Fitting a nanobody to a VOC domain-containing protein

A surface that mixes acidic, basic and nonpolar groups poses a chemical problem: a binder must cover the nonpolar parts while compensating nearby charges for the water they lose. The largely helical site considered here, on a VOC domain-containing protein from unclassified Candidatus Omnitrophota, is such a surface. All structures and outcomes below come from computation, not from experiment.

Target sequence: MRFGHVAITVSDLERSELFYEHVFGFLRIDKIRDKEFTISIMKKDGIVLELFSALNSLSFPGYRKNLETDLRTCGVKHFAFSVDDIEKEYNRLKDKGVEFLTGIKSLNAKTRYFFIRDPDGIFIEIVQDNE

Starting nanobody, numbered sequentially along the chain: QVQLQESGGGLVQPGGSLRLSCAASGFSISRYLMGWFRQAPGKEREFVAASSSVIGGTNYADSVKGRFTISTDNAKNTVYLQMNSLNSGDTAVYYCAAAKDLTLGRTSEKYYDYWGQGTQVTVSS

Co-folded model of the target and the binder:
Amino acid sequence: MRFGHVAITVSDLERSELFYEHVFGFLRIDKIRDKEFTISIMKKDGIVLELFSALNSLSFPGYRKNLETDLRTCGVKHFAFSVDDIEKEYNRLKDKGVEFLTGIKSLNAKTRYFFIRDPDGIFIEIVQDNE
Amino acid sequence: QVQLQESGGGLVQPGGSLRLSCAASGFSISRYLMGWFRQAPGKEREFVAASSSVIGGTNYADSVKGRFTISTDNAKNTVYLQMNSLNSGDTAVYYCAAAKDLTLGRTSEKYYDYWGQGTQVTVSS
Repeated sequence: MRFGHVAITVSDLERSELFYEHVFGFLRIDKIRDKEFTISIMKKDGIVLELFSALNSLSFPGYRKNLETDLRTCGVKHFAFSVDDIEKEYNRLKDKGVEFLTGIKSLNAKTRYFFIRDPDGIFIEIVQDNE
Repeated sequence: QVQLQESGGGLVQPGGSLRLSCAASGFSISRYLMGWFRQAPGKEREFVAASSSVIGGTNYADSVKGRFTISTDNAKNTVYLQMNSLNSGDTAVYYCAAAKDLTLGRTSEKYYDYWGQGTQVTVSS
């Protein structure tokens, strides 16, 4: 058994494809369509992200758009990318113009992190762990 | 064919306002970094503002922050520049531009791939 993918529902499929391609270098490798859903399969370095576009999708709830209240909400929280140099990644993402929730913070003596938002307000963590 | 056509320029009094429009054809502005540049007589073309519908952010030159607002209407494939509190330093030809690279922090004209023909803004004192 191995980790397969993360799936998210997005409000504008093309916008989200372009966001994950431009910001993180994902490439769409497949698109699956049926009457109620379109699913883009995005891949980078063995990581699979599935973008769902649903007919009549429900809005991302307001209490999940705030990091503190989202952390208290039962269910899947966010996903994260581990990086070798968090300052370099922070500056790269700042130059691209993405929305930051936080500056660089320490979780503990070995782990630093920050959060950004995707186009639908989904939280993405960037994390650096010292070995 | 890719085309950008500016409109809305003209003569305005100091302290006045204008709204520029840029109609795009041959591509969707929702996929590009859209920008405004300006060129005063005898000067190099300079960055004014940029917007990305993909990233959702904007960038402004320091000289126009708080006075100018870039916006988009993706359904009309049109970019706007609302210019308020105009002064004589804003007199220039204003150009609409588009870039395939969505990086908002890249403000040099060399990063933009497509250009309009420009519209004149004159602030008379």

In the starting model, the nanobody's CDR1 loop meets target Glu14 and Leu18, and CDR2 meets Arg15, Leu18, Phe19, Gly97 and Val98. CDR3 reaches target His22 and the stretch from Asp95 to Gly97. Each step modifies the working design, the best so far, and is compared with it.

The binder carrying R31P is predicted to roughly match the starting design in binding the target. In CDR1, Arg31 forms a salt bridge with target Glu14 and rests against Leu18, whereas proline only grazes Leu18. Binder Thr103 also loses its packing against target Lys96. The contacts do not explain why these losses cost so little, and the substitution is not kept.

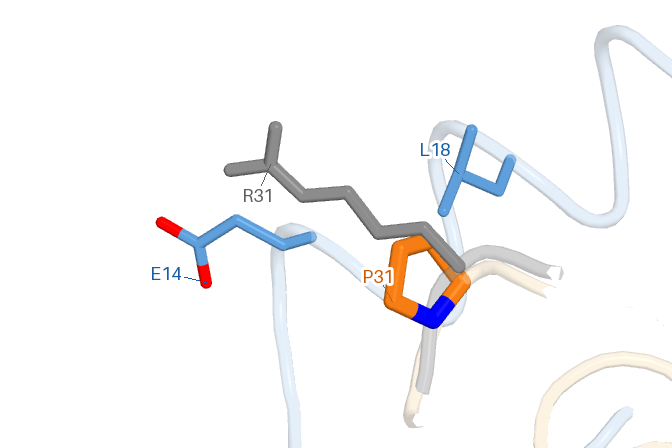
R31P beside target Glu14 and Leu18, with the old side chain in gray, the new one in orange and target residues in blue. Dashes in these pictures mark polar contacts in a single prediction; the text counts only contacts that most of the models share.

The L102Y substitution severely compromises predicted affinity. Leu102 in CDR3 lies against target His22, and with tyrosine the complex cannot be modelled reliably. The larger, more polar side chain may not fit there. Leu102 stays.

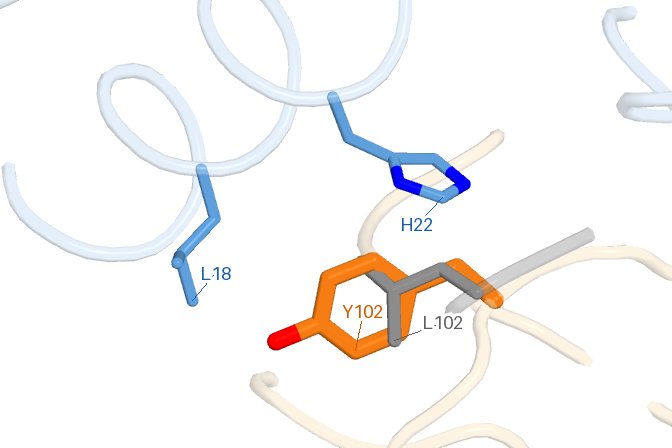
L102Y with target Leu18 and His22.

Introducing S30R is expected to raise binding. Ser30 in CDR1 has no consistent partner, but arginine forms salt bridges with target Asp12 and Glu14. Its length and positive charge probably let it use an acidic patch beyond serine's reach. S30R enters the working design.

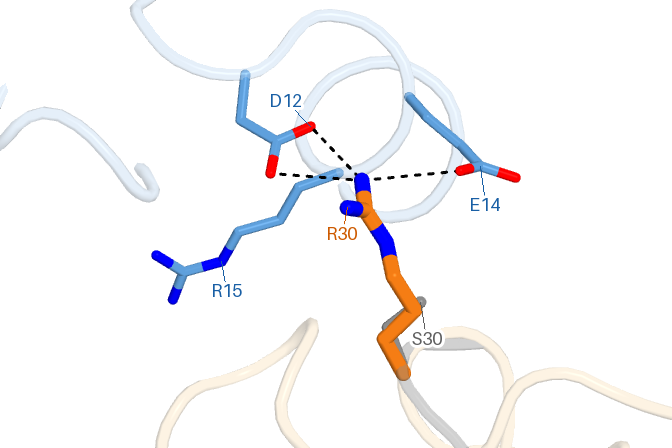
S30R with target Asp12, Glu14 and Arg15.

For the T103Y/G105Y variant, the modelled interface binds better. In CDR3, Tyr103 gives up threonine's hydrogen bond to target Lys96 but extends the packing from Asp95 and Lys96 to Arg92. Tyr105 keeps glycine's backbone hydrogen bond to target Asp95 and adds packing against Asp95 and Gly97. Elsewhere, binder Arg106 settles against target Asp95, while binder Ile55 leaves Phe19 and gains a backbone hydrogen bond to Arg15. The broad rings plausibly cover more surface, though this step cannot divide the credit. Both are carried forward.

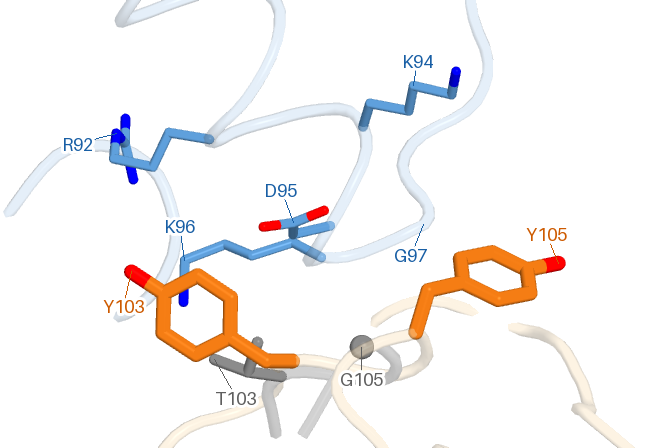
T103Y/G105Y with target Arg92, Lys94, Asp95, Lys96 and Gly97.

The binder carrying R30Q/L104A falls far short of the working design in predicted binding and is discarded. It has no dependable modelled position. Neutral glutamine cannot reproduce the salt bridges from Arg30 to target Asp12 and Glu14, and alanine trims Leu104, a CDR3 residue whose backbone bonds to that of target Asp95. Either change could be responsible.

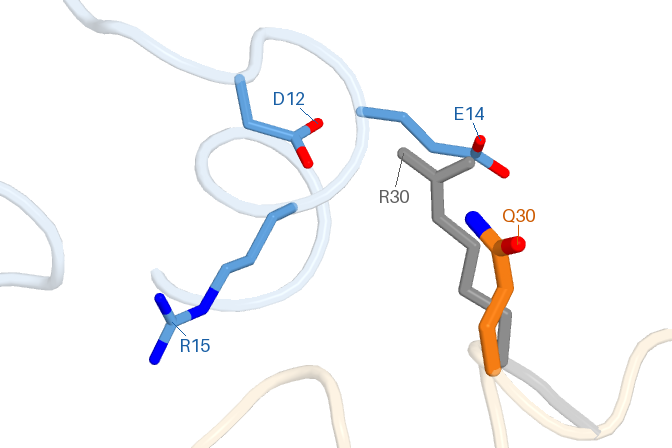
R30Q, laid onto the earlier design's pose, with target Asp12, Glu14 and Arg15.

The K100R substitution leaves computed affinity about the same. Lysine and arginine alike only brush target His22, so this CDR3 position appears peripheral. Binder Ile55 gains contact with target Lys96 without evident benefit, and Lys100 stays.

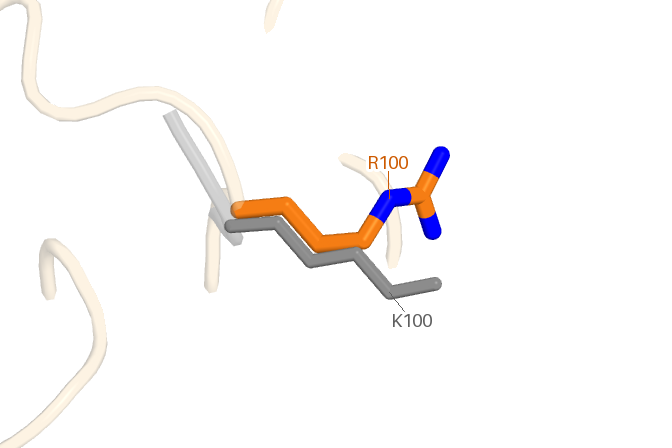
K100R, with no target residue near enough to be drawn.

Introducing Y105F is predicted to lower binding. Phenylalanine preserves the backbone hydrogen bond to target Asp95 and the packing against Asp95 and Gly97, although binder Ile55 loses its backbone bond to target Arg15. The tyrosine hydroxyl seems to matter, for reasons the local contacts do not reveal. Tyr105 is retained.

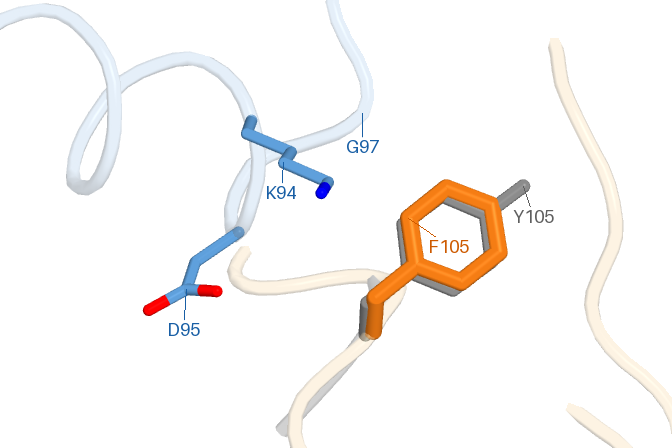
Y105F with target Lys94, Asp95 and Gly97.

For the S53A/Y103L variant, the modelled interface binds far worse. Ala53 in CDR2 keeps serine's backbone hydrogen bond to target Arg15, but Leu103 touches only Asp95 where tyrosine also spans Arg92 and Lys96. Target Lys96 instead meets binder Ile55 and forms a salt bridge with binder Asp101. Loss of the ring is a plausible cause, though an effect of Ala53 cannot be excluded. Neither substitution is kept.

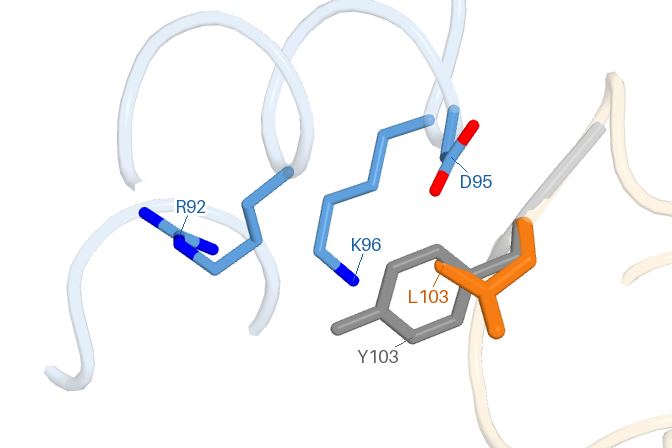
Y103L with target Arg92, Asp95 and Lys96.

The binder carrying R30L/Y105P is predicted to underperform the working design by a wide margin and is set aside. No reliable complex emerges, so any explanation rests on chemistry. Leucine lacks the charge that pairs Arg30 with target Asp12 and Glu14. Proline removes the aromatic ring lying against target Asp95 and Gly97, and it has no amide hydrogen to donate to a backbone bond.

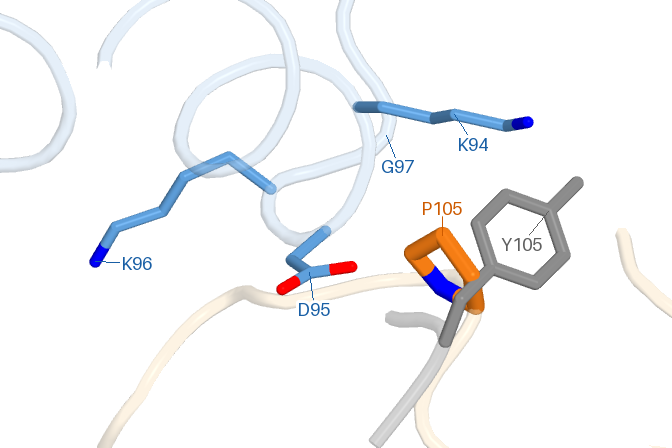
Y105P with target Lys94, Asp95, Lys96 and Gly97.

The R106G substitution compromises predicted affinity. Arg106 in CDR3 rests against target Asp95 and forms a salt bridge with it, whereas glycine scarcely reaches it. Binder Tyr103 also loses contact with target Arg92, suggesting that arginine helps to position the loop as well as supplying charge. Arg106 stays.

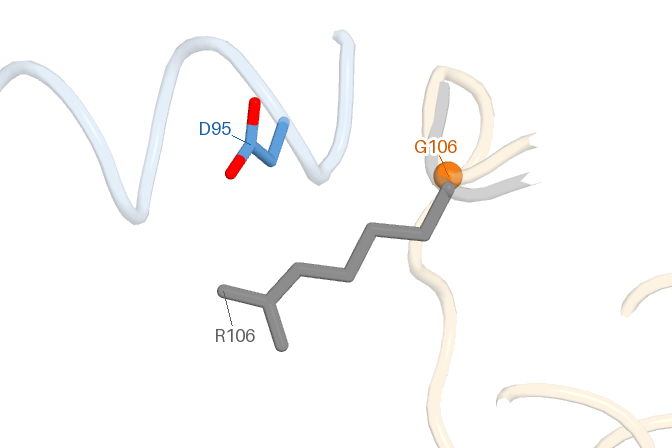
R106G with target Asp95.

Introducing R31S/Y105W is expected to lower binding sharply, and the binder's placement becomes uncertain. Serine cannot replace the salt bridge from Arg31 to target Glu14 and offers less surface to Leu18, while tryptophan may be too bulky for tyrosine's place against Asp95 and Gly97. The tolerance of R31P points toward tryptophan as the cause, but that was a different residue in an earlier design. Both substitutions are dropped.

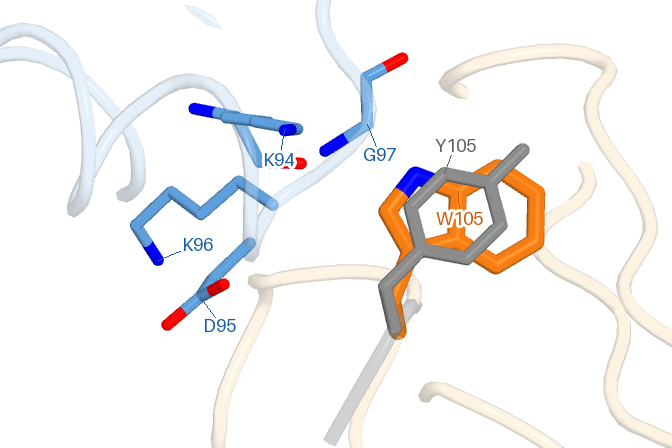
Y105W, laid onto the earlier design's pose, with target Lys94, Asp95, Lys96 and Gly97.

For the I55Q variant, predicted binding is far worse, with no trustworthy model of the complex. Ile55 in CDR2 nestles against target Gly97 and Val98. A polar amide probably gains too little on this nonpolar surface to repay the loss of its water. Isoleucine remains.

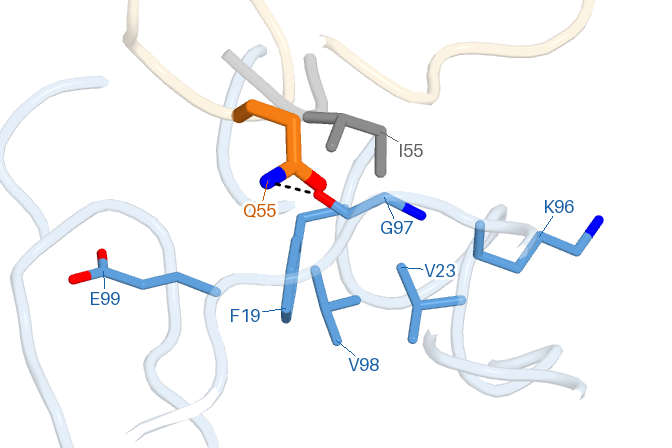
I55Q with target Phe19, Val23, Lys96, Gly97, Val98 and Glu99.

The binder carrying R30Q/R31K greatly underperforms the working design in computed binding and cannot be placed with confidence. Glutamine removes the charge facing target Asp12 and Glu14, while lysine keeps a charge but alters the group that meets Glu14 and Leu18. Each variant lacking Arg30 since its introduction fares badly, which suggests that it matters, although each carries a second substitution. Both arginines stay.

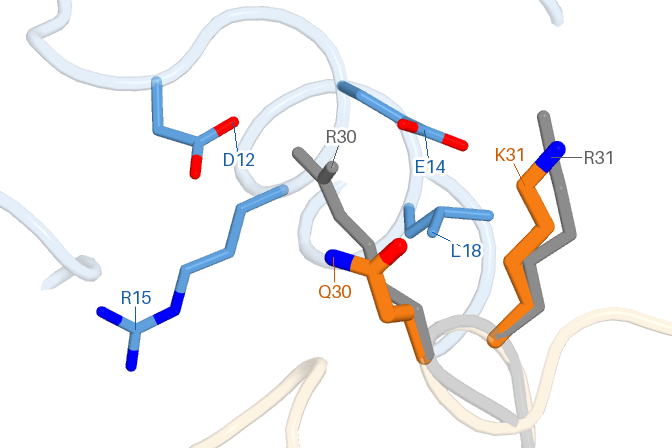
R30Q/R31K, laid onto the earlier design's pose, with target Asp12, Glu14, Arg15 and Leu18.

The S53D/G57K pair boosts predicted affinity. In CDR2, Asp53 preserves the backbone hydrogen bond to target Arg15, and Lys57 bonds to the backbone of target Gly97, where glycine has no lasting contact. Binder Arg31 gains a salt bridge with target Glu21 and a backbone hydrogen bond to His22, and binder Leu102 gains a backbone bond to target Lys96. Lysine's reach may help, as may an acid near Arg15, but their effects are not separated. Both join the working design.

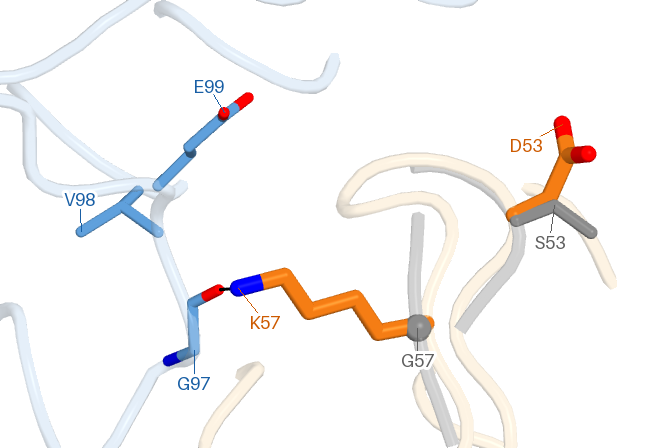
S53D/G57K with target Gly97, Val98 and Glu99.

Introducing Y103E is predicted to lower binding greatly. Glutamate forms a salt bridge with target Lys96, but it forfeits the ring's packing across Arg92, Asp95 and Lys96 and brings a negative charge close to Asp95. Binder Leu102 also loses its bond to Lys96. Repulsion and lost packing probably outweigh the gains, which include contacts from binder Lys57 to target Glu99 and binder Leu104 to target Gly97. Tyr103 is retained.

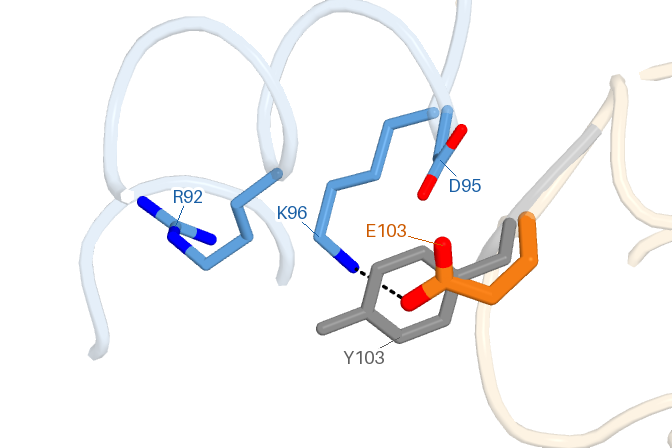
Y103E with target Arg92, Asp95 and Lys96.

The best design overall carries S30R/S53D/G57K/T103Y/G105Y. It is predicted to bind far better than the starting nanobody, and its interface is modelled with confidence.

Final sequence: QVQLQESGGGLVQPGGSLRLSCAASGFSIRRYLMGWFRQAPGKEREFVAASSDVIGKTNYADSVKGRFTISTDNAKNTVYLQMNSLNSGDTAVYYCAAAKDLYLYRTSEKYYDYWGQGTQVTVSS

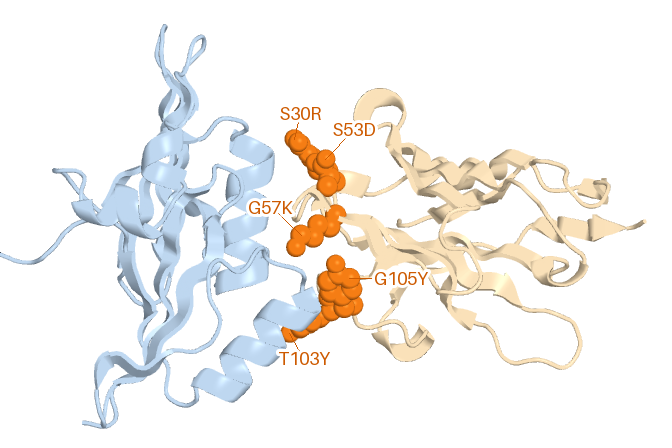
The final complex, with the target in pale blue, the binder in pale orange and the side chains that differ from the start as orange spheres.

Against this target, the predictions favor arginine at binder position 30, facing Asp12 and Glu14, and at 106, facing Asp95. They favor tyrosines at 103 and 105, spread over target Arg92 and Asp95 to Gly97, with the backbone at 104 and 105 free to bond to Asp95. Aliphatic side chains suit position 55, against target Gly97 and Val98, and 102, against His22; binder Val54 covers Leu18 and Phe19 but is untested. Binder Asp53 and Lys57 are favored as a pair, while positions 31 and 100 each tolerate the one substitution tried alone. The changes to avoid are an acid at 103, glutamine at 55, tyrosine at 102, glycine at 106, loss of the hydroxyl at 105 and, probably, loss of the positive charge at 30.